The surface this nanobody covers lies on an outer membrane protein from Enterobacterales and spans several strands and a neighbouring loop. It combines a hydrophobic patch with a polar region of mostly positive charge.

Target sequence: MVVTMACYTTLVHGLTYWPEFGNDSYEASDNFMTGRANGVLTYRNNDFFGLVDGLNIALQYQGKNDGLSKEGDPLSNNARKSIAYQNGDGFGASATYDLGMGVSLGAAYTSSKRTLDQMTQDKYDNGDRAEAWTGGVKYDANNIYLAANYTRTYDMTYMGDTLGGFAHKTDNWEMVGQYQFDNGLRPSLAFLQSRANDVDGLGSFDLVKYIDVGSYYYFNKNMSAYVDYKINLLKDGNPSNPNTDNTVALGLVYEF

Starting nanobody: QVQLQESGGGLVQPGGSLRLSCAASGSTFSILQTGWYRQPPGKQREWVATIDFLGEIDYADSVKGRFAISRDNAKNTVYLQMNDLKPEDTAVYYCNAVLILGESWGQGTQVTVSS

Numbering runs sequentially along each chain and follows no antibody scheme. At the outset, the binder's L32, F53 and L54 cover the patch formed by target F191, I211 and I231, while its D52, E56 and D58 face target K209 and R195. Every structure here is a prediction, and each binding outcome is computed from the modelled interface rather than measured.

## Step 1: D58Y

The CDR2 swap D58Y is predicted to diminish binding sharply. Binder D58 forms a salt bridge with target R195, although it also lies near the negative D206. Losing that bridge or adding a bulky ring could be the cause, but the variant cannot be placed reliably enough to tell. The starting sequence remains the working design.

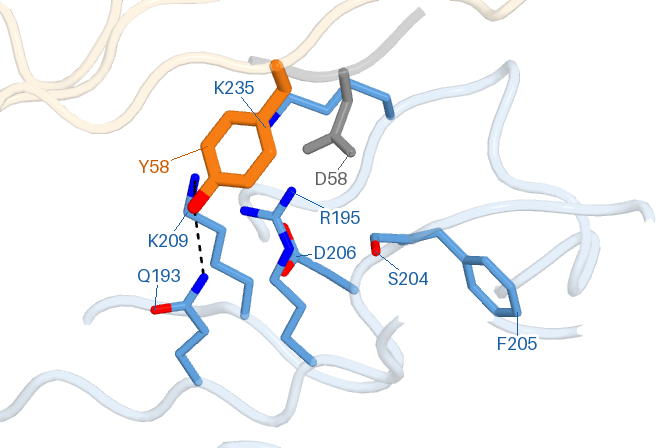
D58Y, with the old side chain in gray, the new one in orange and target residues, including R195 and D206, in blue. Only one of the repeated predictions is pictured each time, with dashes for its possible hydrogen bonds; the text counts only contacts that most of the models share.

## Step 2: E56Q

Also in CDR2, E56Q is predicted to boost binding. The glutamate pairs with target K209 but sits close to the like-charged D206. Glutamine gives up the salt bridge and hydrogen-bonds to D206, while still bonding to target Q193 and resting against R195. Turning a repulsion into a hydrogen bond apparently outweighs the lost charge pair, and the swap is kept.

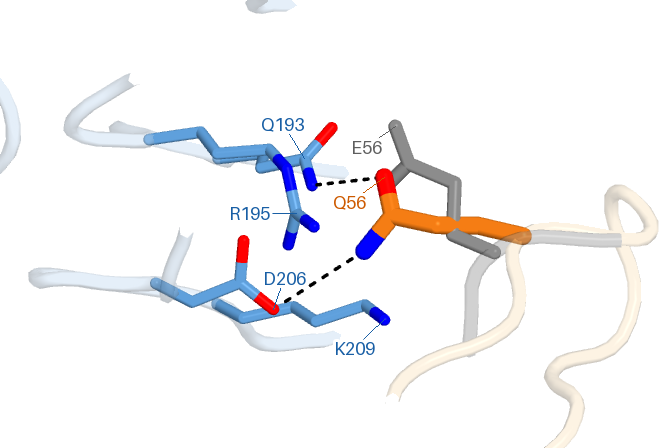
E56Q among target Q193, R195, D206 and K209.

## Step 3: Q33E

In CDR1, Q33E is predicted to be harmless, leaving binding about the same. In the working design, Q33 lies against target L233 and hydrogen-bonds to its backbone. Glutamate instead forms a salt bridge with target K235 in the same loop. The trade seems even, and the swap is not adopted here.

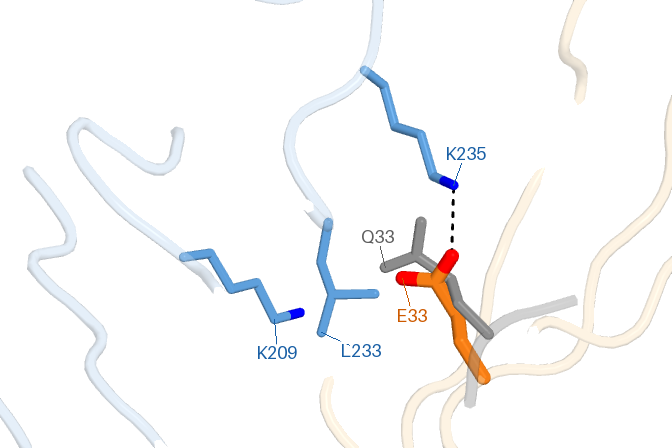
Q33E beside target K209, L233 and K235.

## Step 4: Q33E+E103D

Together, Q33E+E103D are predicted to be helpful. Binder E33 again exchanges its contacts with target L233 for the bridge to K235, while position 103 in CDR3 has no stable target contact before or after. Since Q33E alone changes little, the gain seems to require E103D, alone or in combination, but the contacts do not explain why. Both swaps join the working design.

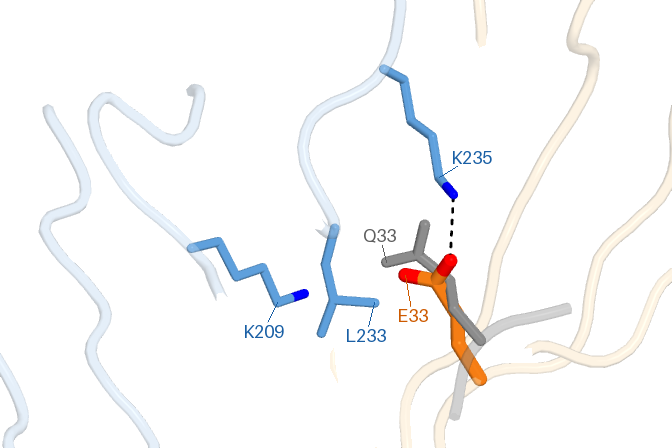
The Q33E swap of this pair, with target K209, L233 and K235.

## Step 5: E33M+Q56S

The pair E33M+Q56S is predicted to be very harmful. Methionine leans on target L233 and K235 but cannot form the salt bridge. The short serine loses the hydrogen bonds to target Q193 and D206 and only grazes that region. Binder T50 gains a contact with K235, evidently too little to compensate. The cost cannot be assigned to either swap, and neither is kept.

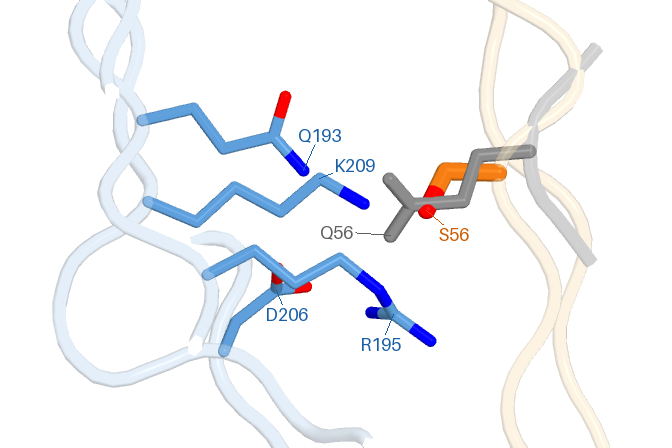
The Q56S swap of this pair, with target Q193, R195, D206 and K209.

## Step 6: F53H

F53H, in CDR2, is predicted to diminish binding greatly. Phenylalanine touches both F191 and I211 of the target, whereas histidine retains only F191. A smaller, more polar ring probably covers this hydrophobic patch poorly, so F53 stays.

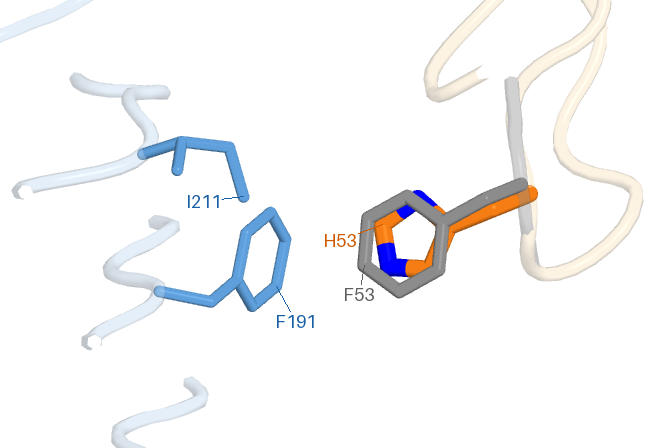
F53H next to target F191 and I211.

## Step 7: D52E

Lengthening a CDR2 acid with D52E is predicted to be harmful. The salt bridge to target K209 survives, and glutamate even adds packing against that lysine, so the contacts do not account for the loss. The extra methylene may be awkward to fit where aspartate already reaches. The working design keeps D52.

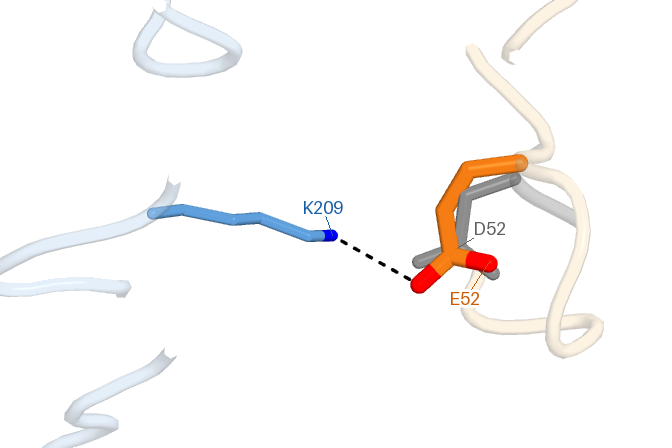
D52E with target K209.

## Step 8: D58L+L99G

Combining D58L+L99G is predicted to diminish binding. Leucine at 58 replaces the salt bridge to target R195 with packing against R195 and F205, while position 99 in CDR3 only brushes target I231 either way. Elsewhere, binder E33 gains a bridge to target K209, but Q56 loses its hydrogen bond to target D206 and I100 leaves target I231. The lost polar contacts may matter, as may glycine's flexibility. Both swaps are dropped.

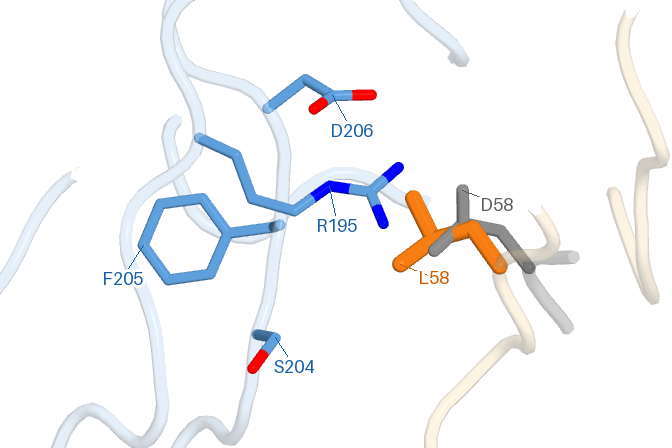
The D58L swap of this pair, with target R195, S204, F205 and D206.

## Step 9: L32H

Back in CDR1, L32H is predicted to be severely harmful. Leucine rests on target I211, and with histidine the model finds no dependable binding arrangement. A polar side chain plausibly suits this greasy surface badly, though there are no reliable new contacts to check. The swap is discarded.

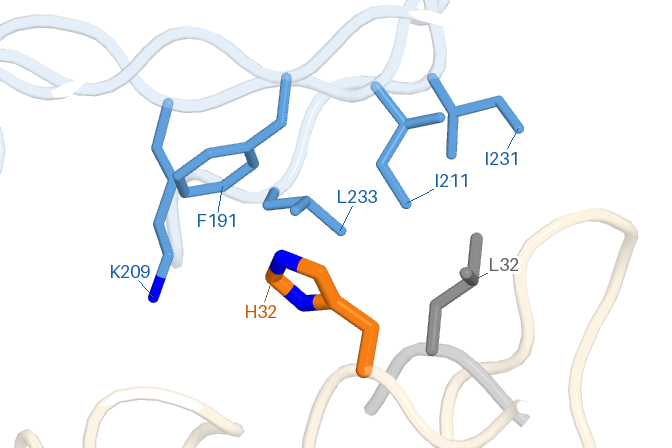
L32H with target F191, K209, I211, I231 and L233.

## Step 10: L32F

At the same position, L32F is predicted to boost binding. Phenylalanine keeps the contact with target I211 and also reaches L189. Other contacts shift: binder I100 moves from target I231 to V213, F53 loses target I211, and W47 loses target G237. Set beside the histidine result, this suggests that a ring is welcome provided it is hydrophobic. F32 enters the working design.

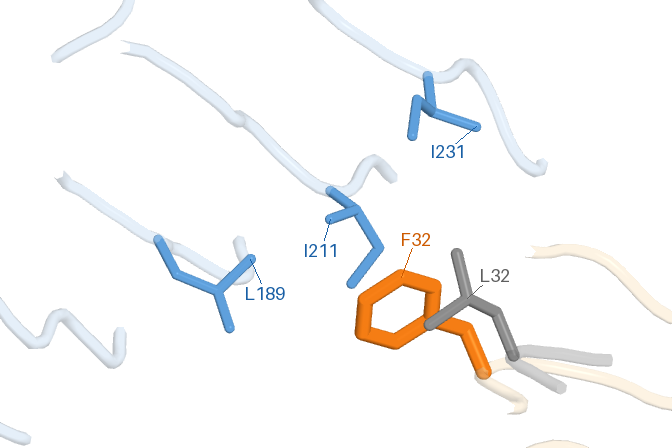
L32F with target L189, I211 and I231.

## Step 11: D52E+F53P

D52E+F53P is predicted to diminish binding steeply. E52 still bridges to target K209, but proline makes no lasting target contact. Target F191 loses both binder 53 and L54, and F32 slips off target L189, although W47 regains target G237. D52E alone costs less in step 7, so removing the ring and constraining the backbone probably adds damage. Neither swap is retained.

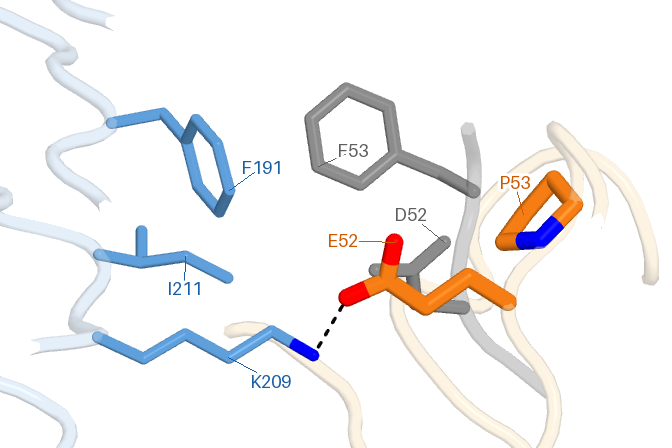
D52E+F53P with target F191, K209 and I211.

## Step 12: E33V

The swap E33V is predicted to be harmful. Valine touches target L233 instead of bridging to K235, and binder F32 loses its contact with target L189. Because glutamine and glutamate fare alike in step 3, the likely preference is for a longer polar side chain, charged or not. E33 stays.

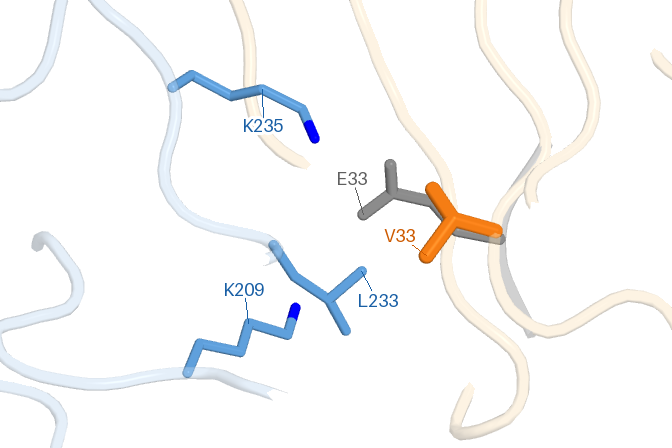
E33V beside target K209, L233 and K235.

## Step 13: T28I

T28I, in CDR1, is predicted to be harmless but brings no gain. Neither threonine nor isoleucine holds a contact with the target, so the added hydrophobic surface presumably has nothing to cover. The working design is unchanged.

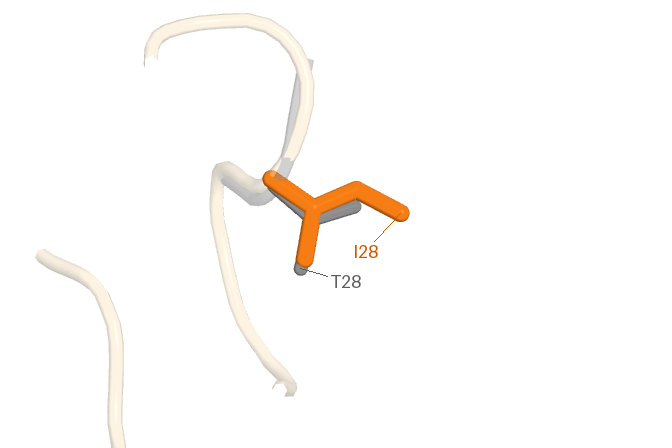
T28I, with no target residue close enough to draw.

## Step 14: T28I+L99I

With T28I+L99I, binding is predicted to stay about level. Position 28 remains off the interface, and isoleucine at 99 skims target I231 just as leucine does. Neither swap is carried forward.

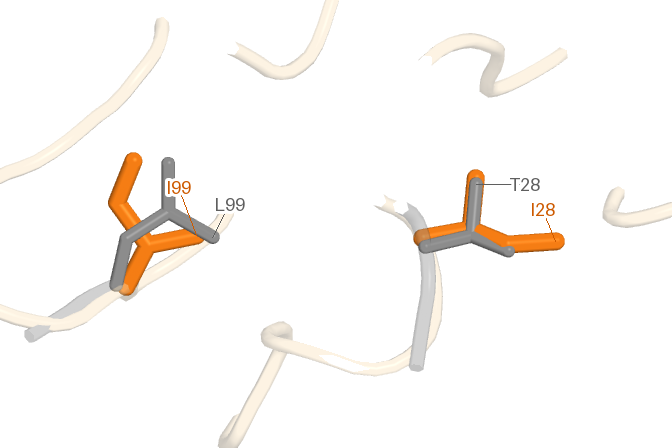
T28I+L99I, with no target residue near enough to be shown.

## What the predictions favor

The best design carries L32F+Q33E+E56Q+E103D. It is predicted to bind far better than the starting nanobody, with moderate confidence in the modelled interface.

Final nanobody: QVQLQESGGGLVQPGGSLRLSCAASGSTFSIFETGWYRQPPGKQREWVATIDFLGQIDYADSVKGRFAISRDNAKNTVYLQMNDLKPEDTAVYYCNAVLILGDSWGQGTQVTVSS

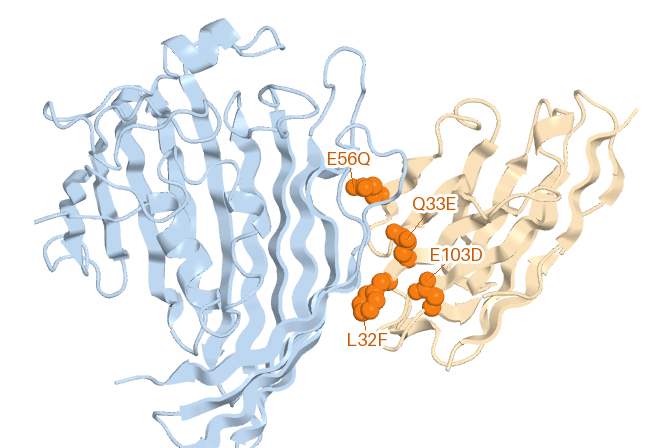
The whole final complex, with the target in pale blue, the binder in pale orange and side chains that differ from the start as orange spheres.

On the target's hydrophobic strands, the predictions favor large nonpolar side chains. Binder F32 covers target L189 and I211, and F53 covers F191, supported by L54 on target M175 and F191 and by I100 on target V213.

In the polar region, they favor matching each local charge: aspartate at binder 52 for target K209, aspartate at 58 for R195, and a neutral glutamine at 56 to hydrogen-bond with Q193 and D206. Binder 33 suits a long polar residue, and glutamate there joins framework Y37 and W47 around target K235. D103 accompanies E33 in a predicted gain that the contacts leave unexplained.

The swaps to avoid are histidine at 32 or 53, valine at 33, a longer acid at 52 and tyrosine at 58. Methionine at 33, proline at 53, serine at 56, leucine at 58 and glycine at 99 are also suspect, although each appears only as half of a pair predicted to diminish binding.